Biochemist: The target is a DUF1934 domain-containing protein from Lactococcus, or possibly one domain of it: MIIRNRIIIDGQEEFIRETFDGEVKKLGSKIALYYKNAEEEKVLIKFDEKELSMTRYAEKPVVMRFHKEMSTHTIYEGLGRLEIVTDGFHMDEGLNHVKLKYRLSQNDIPIGEYRMRIDWKRS

The starting binder is a nanobody, numbered sequentially along its chain: QVKLEESGGGSVQTGGSLRLTCAASGRTSSLLNTGWFRQAPGKEREFVSGIYFFLSSTGYADSVKGRFTISRDNAKNTVDLQMNSLKPEDTAIYYCAASTRLRGLSRSTNYDYWGQGTQVTVSS

Where do they meet?

Structural biologist: Mostly on the target's strands. The binder's CDR2 lies against hydrophobic target residues, including I7, I16, Y76 and L82, while CDR3 reaches polar D10, Q12 and E14. Every structure and binding outcome here is computed rather than measured.

Biochemist: Each trial alters the best design so far, the incumbent. What does F54S in CDR2 do?

Structural biologist: Predicted affinity falls sharply. Phenylalanine nestles among the target's M64, Y76, L82 and L104, its backbone hydrogen-bonded to R56. Serine yields no reliable model of the complex, plausibly because it is too small and polar for that patch.

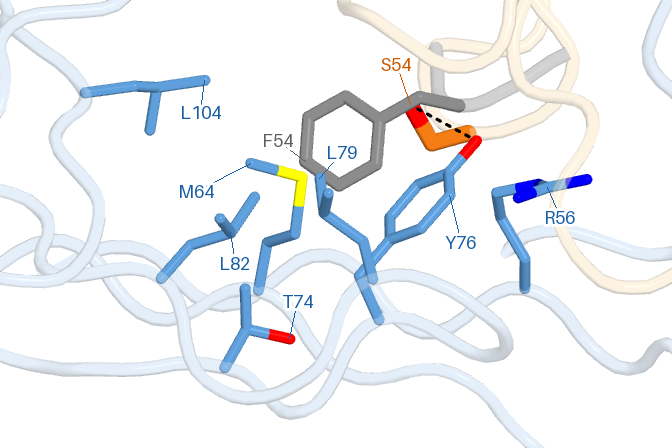
F54S near target R56, M64, Y76 and L82, with the old side chain gray, the new one orange and target residues blue. The close-ups each come from a single predicted structure, whose polar contacts are dashed; the discussion ignores those that don't recur across predictions.

Biochemist: And S57P, in the same loop?

Structural biologist: Predicted binding is much weaker. Serine rests against target I16, whereas with proline the binder cannot be placed with confidence. Proline's ring may distort the backbone here.

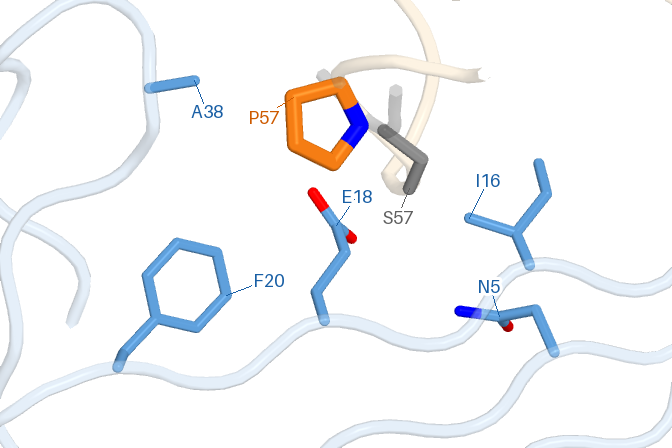
S57P beside target N5, I16 and E18.

Biochemist: What about F54L?

Structural biologist: Predicted affinity rises, making this the incumbent. Leucine keeps the target's Y76, L82 and R56, gives up M64 and L104, and adds a backbone hydrogen bond to Y76. Binder L55 takes over the M64 contact. A smaller hydrophobe may let the loop settle better.

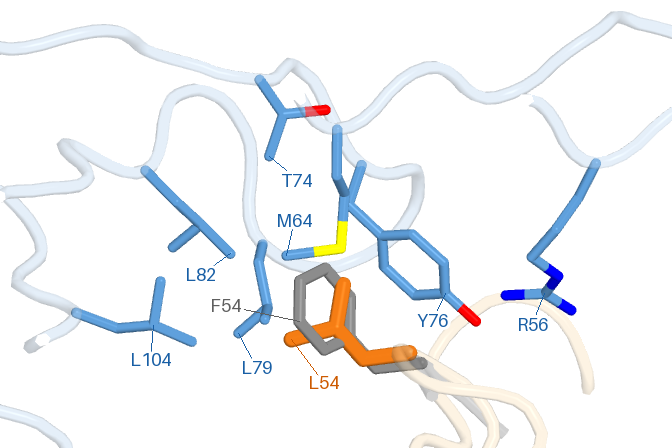
F54L among target R56, M64, Y76 and L82.

Biochemist: How does L105R fare in CDR3?

Structural biologist: Predicted affinity decreases steeply. Arginine keeps the backbone hydrogen bond to target E14, adds a salt bridge to it, and lies against E14 and I16. But binder F53 loses its bond to target R56, and binder L55 leaves M64 and Y114. Accommodating arginine may unseat CDR2.

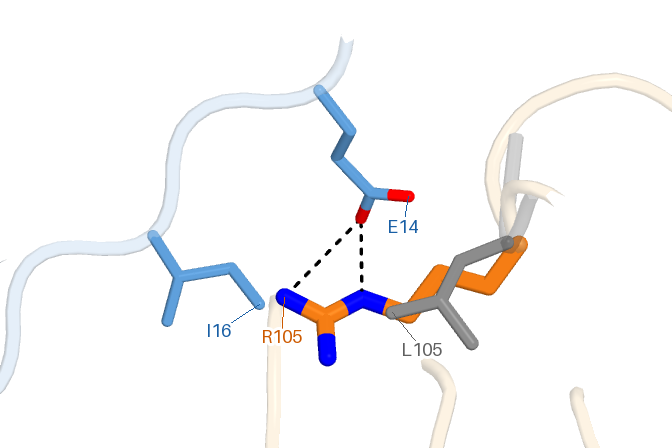
L105R with target E14 and I16.

Biochemist: And next door, S106P?

Structural biologist: Predicted binding is far weaker. Serine hydrogen-bonds to target E14 through both backbone and side chain, and the proline variant has no dependable bound arrangement. Proline lacks both the hydroxyl and the amide hydrogen, which probably breaks that pairing.

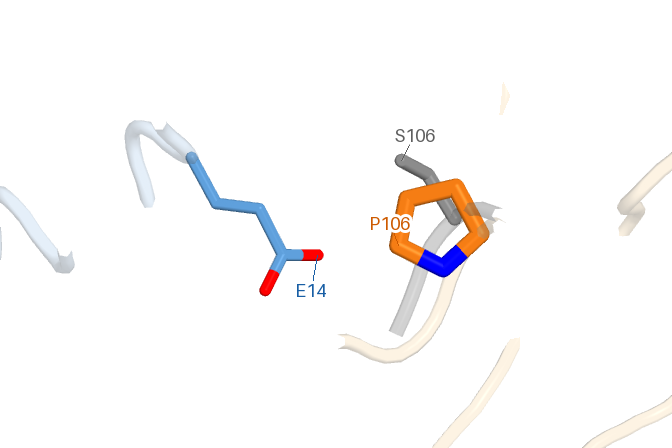
S106P beside target E14.

Biochemist: What comes of S56T in CDR2?

Structural biologist: A large fall in predicted affinity. Threonine still touches target N37 and also meets E39, but its hydrogen bond goes to R56 instead of N37, while binder S57 loses target I16. The extra methyl may crowd a tight spot.

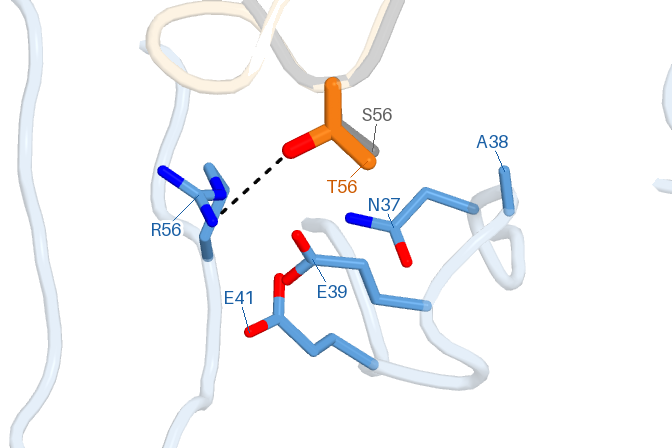
S56T among target N37, E39 and R56.

Biochemist: How about S57D?

Structural biologist: Predicted affinity decreases greatly. Aspartate keeps target I16 and hydrogen-bonds to N5, but sits near the likewise negative E18. Binder L55 loses target Y114, and binder S56 its bond to N37. Charge repulsion is a likely contributor.

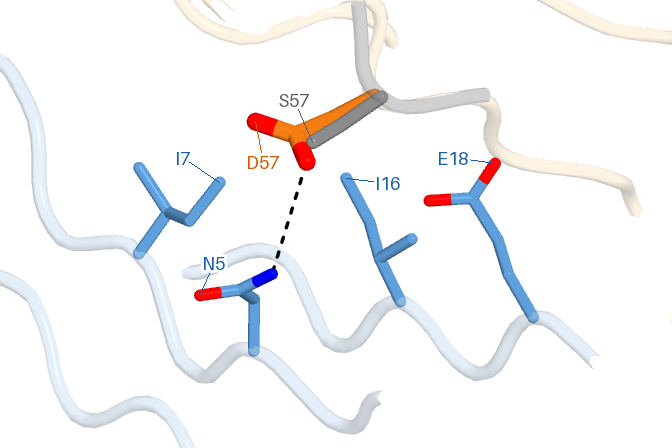
S57D near target N5, I16 and E18.

Biochemist: What does I51H do, earlier in CDR2?

Structural biologist: Predicted binding is about the same, so the incumbent stays. Isoleucine only grazes target A38 and E39, while histidine leans on E39. Binder Y52 exchanges target I16 for Y114, and binder S56 loses its packing against N37, so gains and losses may cancel.

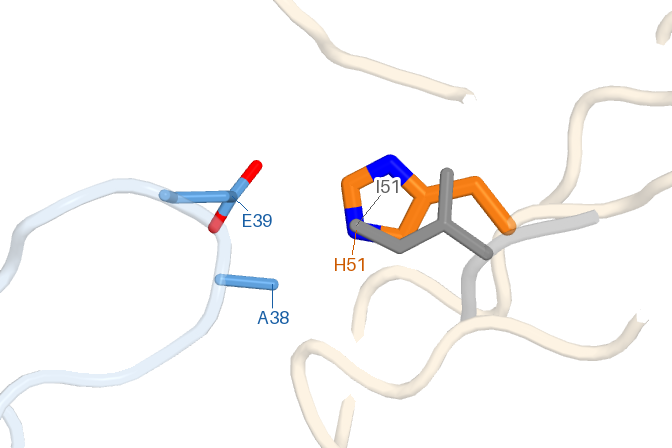
I51H beside target A38 and E39.

Biochemist: And N110L in CDR3?

Structural biologist: Predicted affinity falls. Asparagine hydrogen-bonds to target Q12, which leucine merely brushes, suggesting that the polar partner matters. Binder Y52 also shifts from target I16 to Y114.

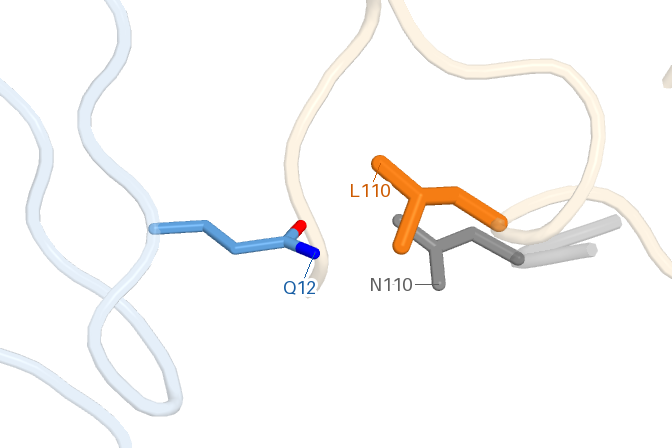
N110L next to target Q12.

Biochemist: What happens with L54D?

Structural biologist: Predicted binding becomes much weaker. Leucine sits against target Y76 and L82, whereas aspartate leaves no trustworthy docking. Burying a charge in that hydrophobic patch is probably costly.

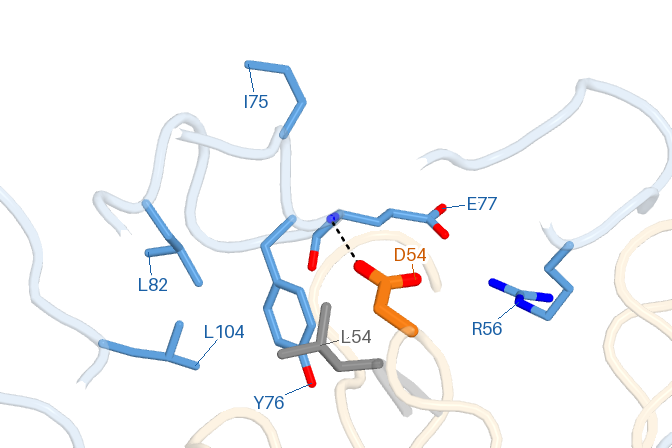
L54D among target R56, Y76, L82 and L104.

Biochemist: What about L105I?

Structural biologist: Predicted affinity increases, and the swap joins F54L in the incumbent. Both residues make the same backbone hydrogen bond to target E14, and binder S56 shifts its packing from target N37 to R56. These contacts do not clearly explain the gain.

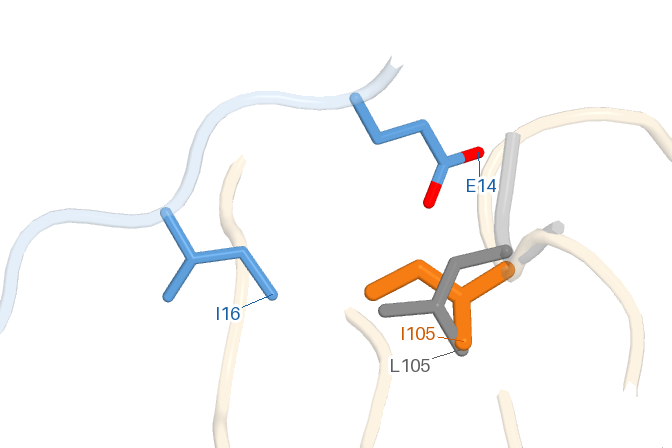
L105I with target E14 and I16.

Biochemist: And its neighbour, G104V?

Structural biologist: Predicted binding is stronger, so this swap is carried forward too. Glycine scarcely reaches target I9 and E14, while valine presses against Q12 and E14. Binder Y52 also gains E14, and framework R72 forms a backbone hydrogen bond with target A38. Valine may fill a gap and steady the loop.

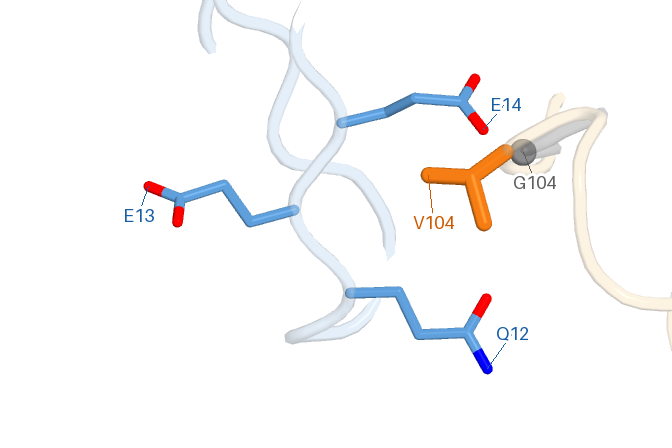
G104V alongside target Q12, E13 and E14.

Biochemist: How does L32N fare in CDR1?

Structural biologist: Predicted affinity is essentially unchanged, and leucine stays. Asparagine retains target L79 but loses Y76, so that particular contact seems dispensable.

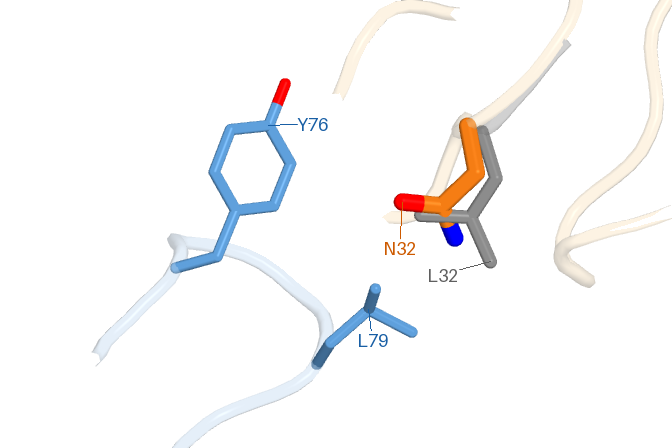
L32N near target Y76 and L79.

Biochemist: And S29A, also in CDR1?

Structural biologist: Predicted binding holds about level, leaving the incumbent in place. Either residue only skims the target's loop at E77 and G78, so the hydroxyl appears to contribute little.

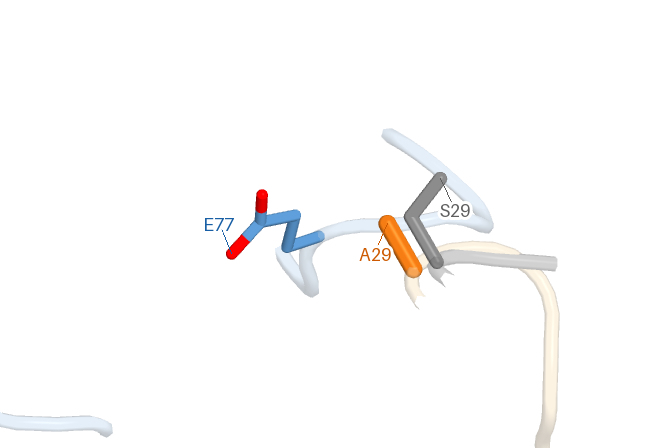
S29A near target E77.

Biochemist: What does V104R do?

Structural biologist: Predicted affinity falls a long way. Arginine makes a salt bridge to target E14 but gives up valine's contact with Q12. Binder L55, R72 and L102 lose target Y114, A38 and L79 respectively, although new contacts form elsewhere. As at 105, the long charged side chain may disturb the wider fit.

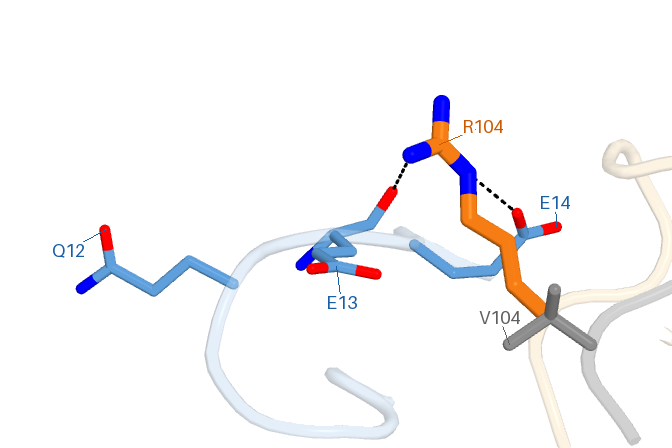
V104R alongside target Q12, E13 and E14.

Biochemist: How about L54A?

Structural biologist: Predicted binding is weaker. Alanine still touches target Y76 but loses L82 and the backbone bond to R56. It is nonpolar, yet apparently too short to span the patch.

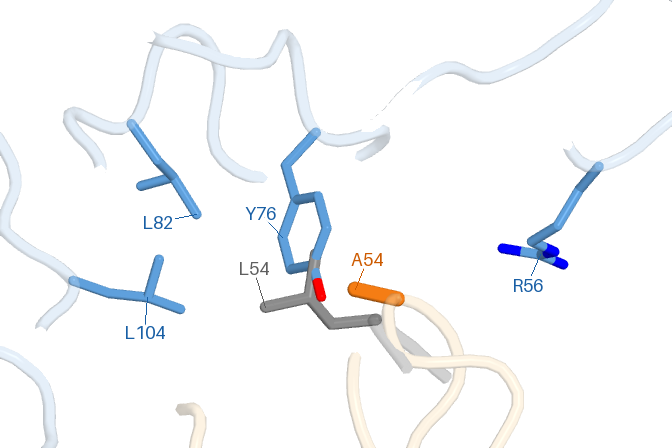
L54A among target R56, Y76 and L82.

Biochemist: And T100L in CDR3?

Structural biologist: There is no appreciable change in predicted affinity, and the swap is not kept. Neither residue makes lasting contact with the target, which probably explains the indifference.

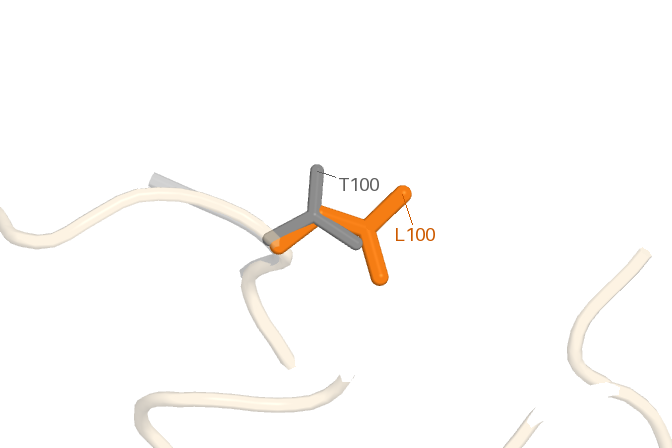
T100L, with no target residue close enough to draw.

Biochemist: Which design comes out best overall?

Structural biologist: The one carrying F54L, G104V and L105I, with a confidently modelled interface and far stronger predicted binding than the start: QVKLEESGGGSVQTGGSLRLTCAASGRTSSLLNTGWFRQAPGKEREFVSGIYFLLSSTGYADSVKGRFTISRDNAKNTVDLQMNSLKPEDTAIYYCAASTRLRVISRSTNYDYWGQGTQVTVSS

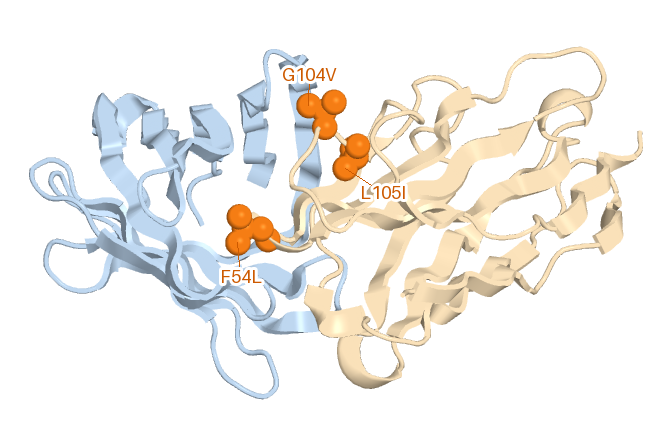
The whole final complex, target pale blue and binder pale orange, with side chains that differ from the start as orange spheres.

Biochemist: So what does this target want from a binder?

Structural biologist: The predictions favor a hydrophobic anchor in CDR2 and a hydrogen-bonded stretch of CDR3. At binder position 54, facing target Y76 and L82, leucine does best, ahead of bulkier phenylalanine and shorter alanine, while serine and aspartate fare very poorly. Small, neutral serines are preferred at 56 and 57.

In CDR3, they favor the compact, branched hydrophobes V104 and I105, with S106 and N110 kept as hydrogen-bond partners for target E14 and Q12. Binder positions 29, 32, 51 and 100 each tolerate the one swap tried.

They argue against proline at 57 or 106, threonine at 56, a negative charge at 57 beside target E18, and arginine at 104 or 105. Even with a new salt bridge to target E14, predicted affinity falls sharply for both arginines, so judge each added contact alongside what the rest of the interface loses.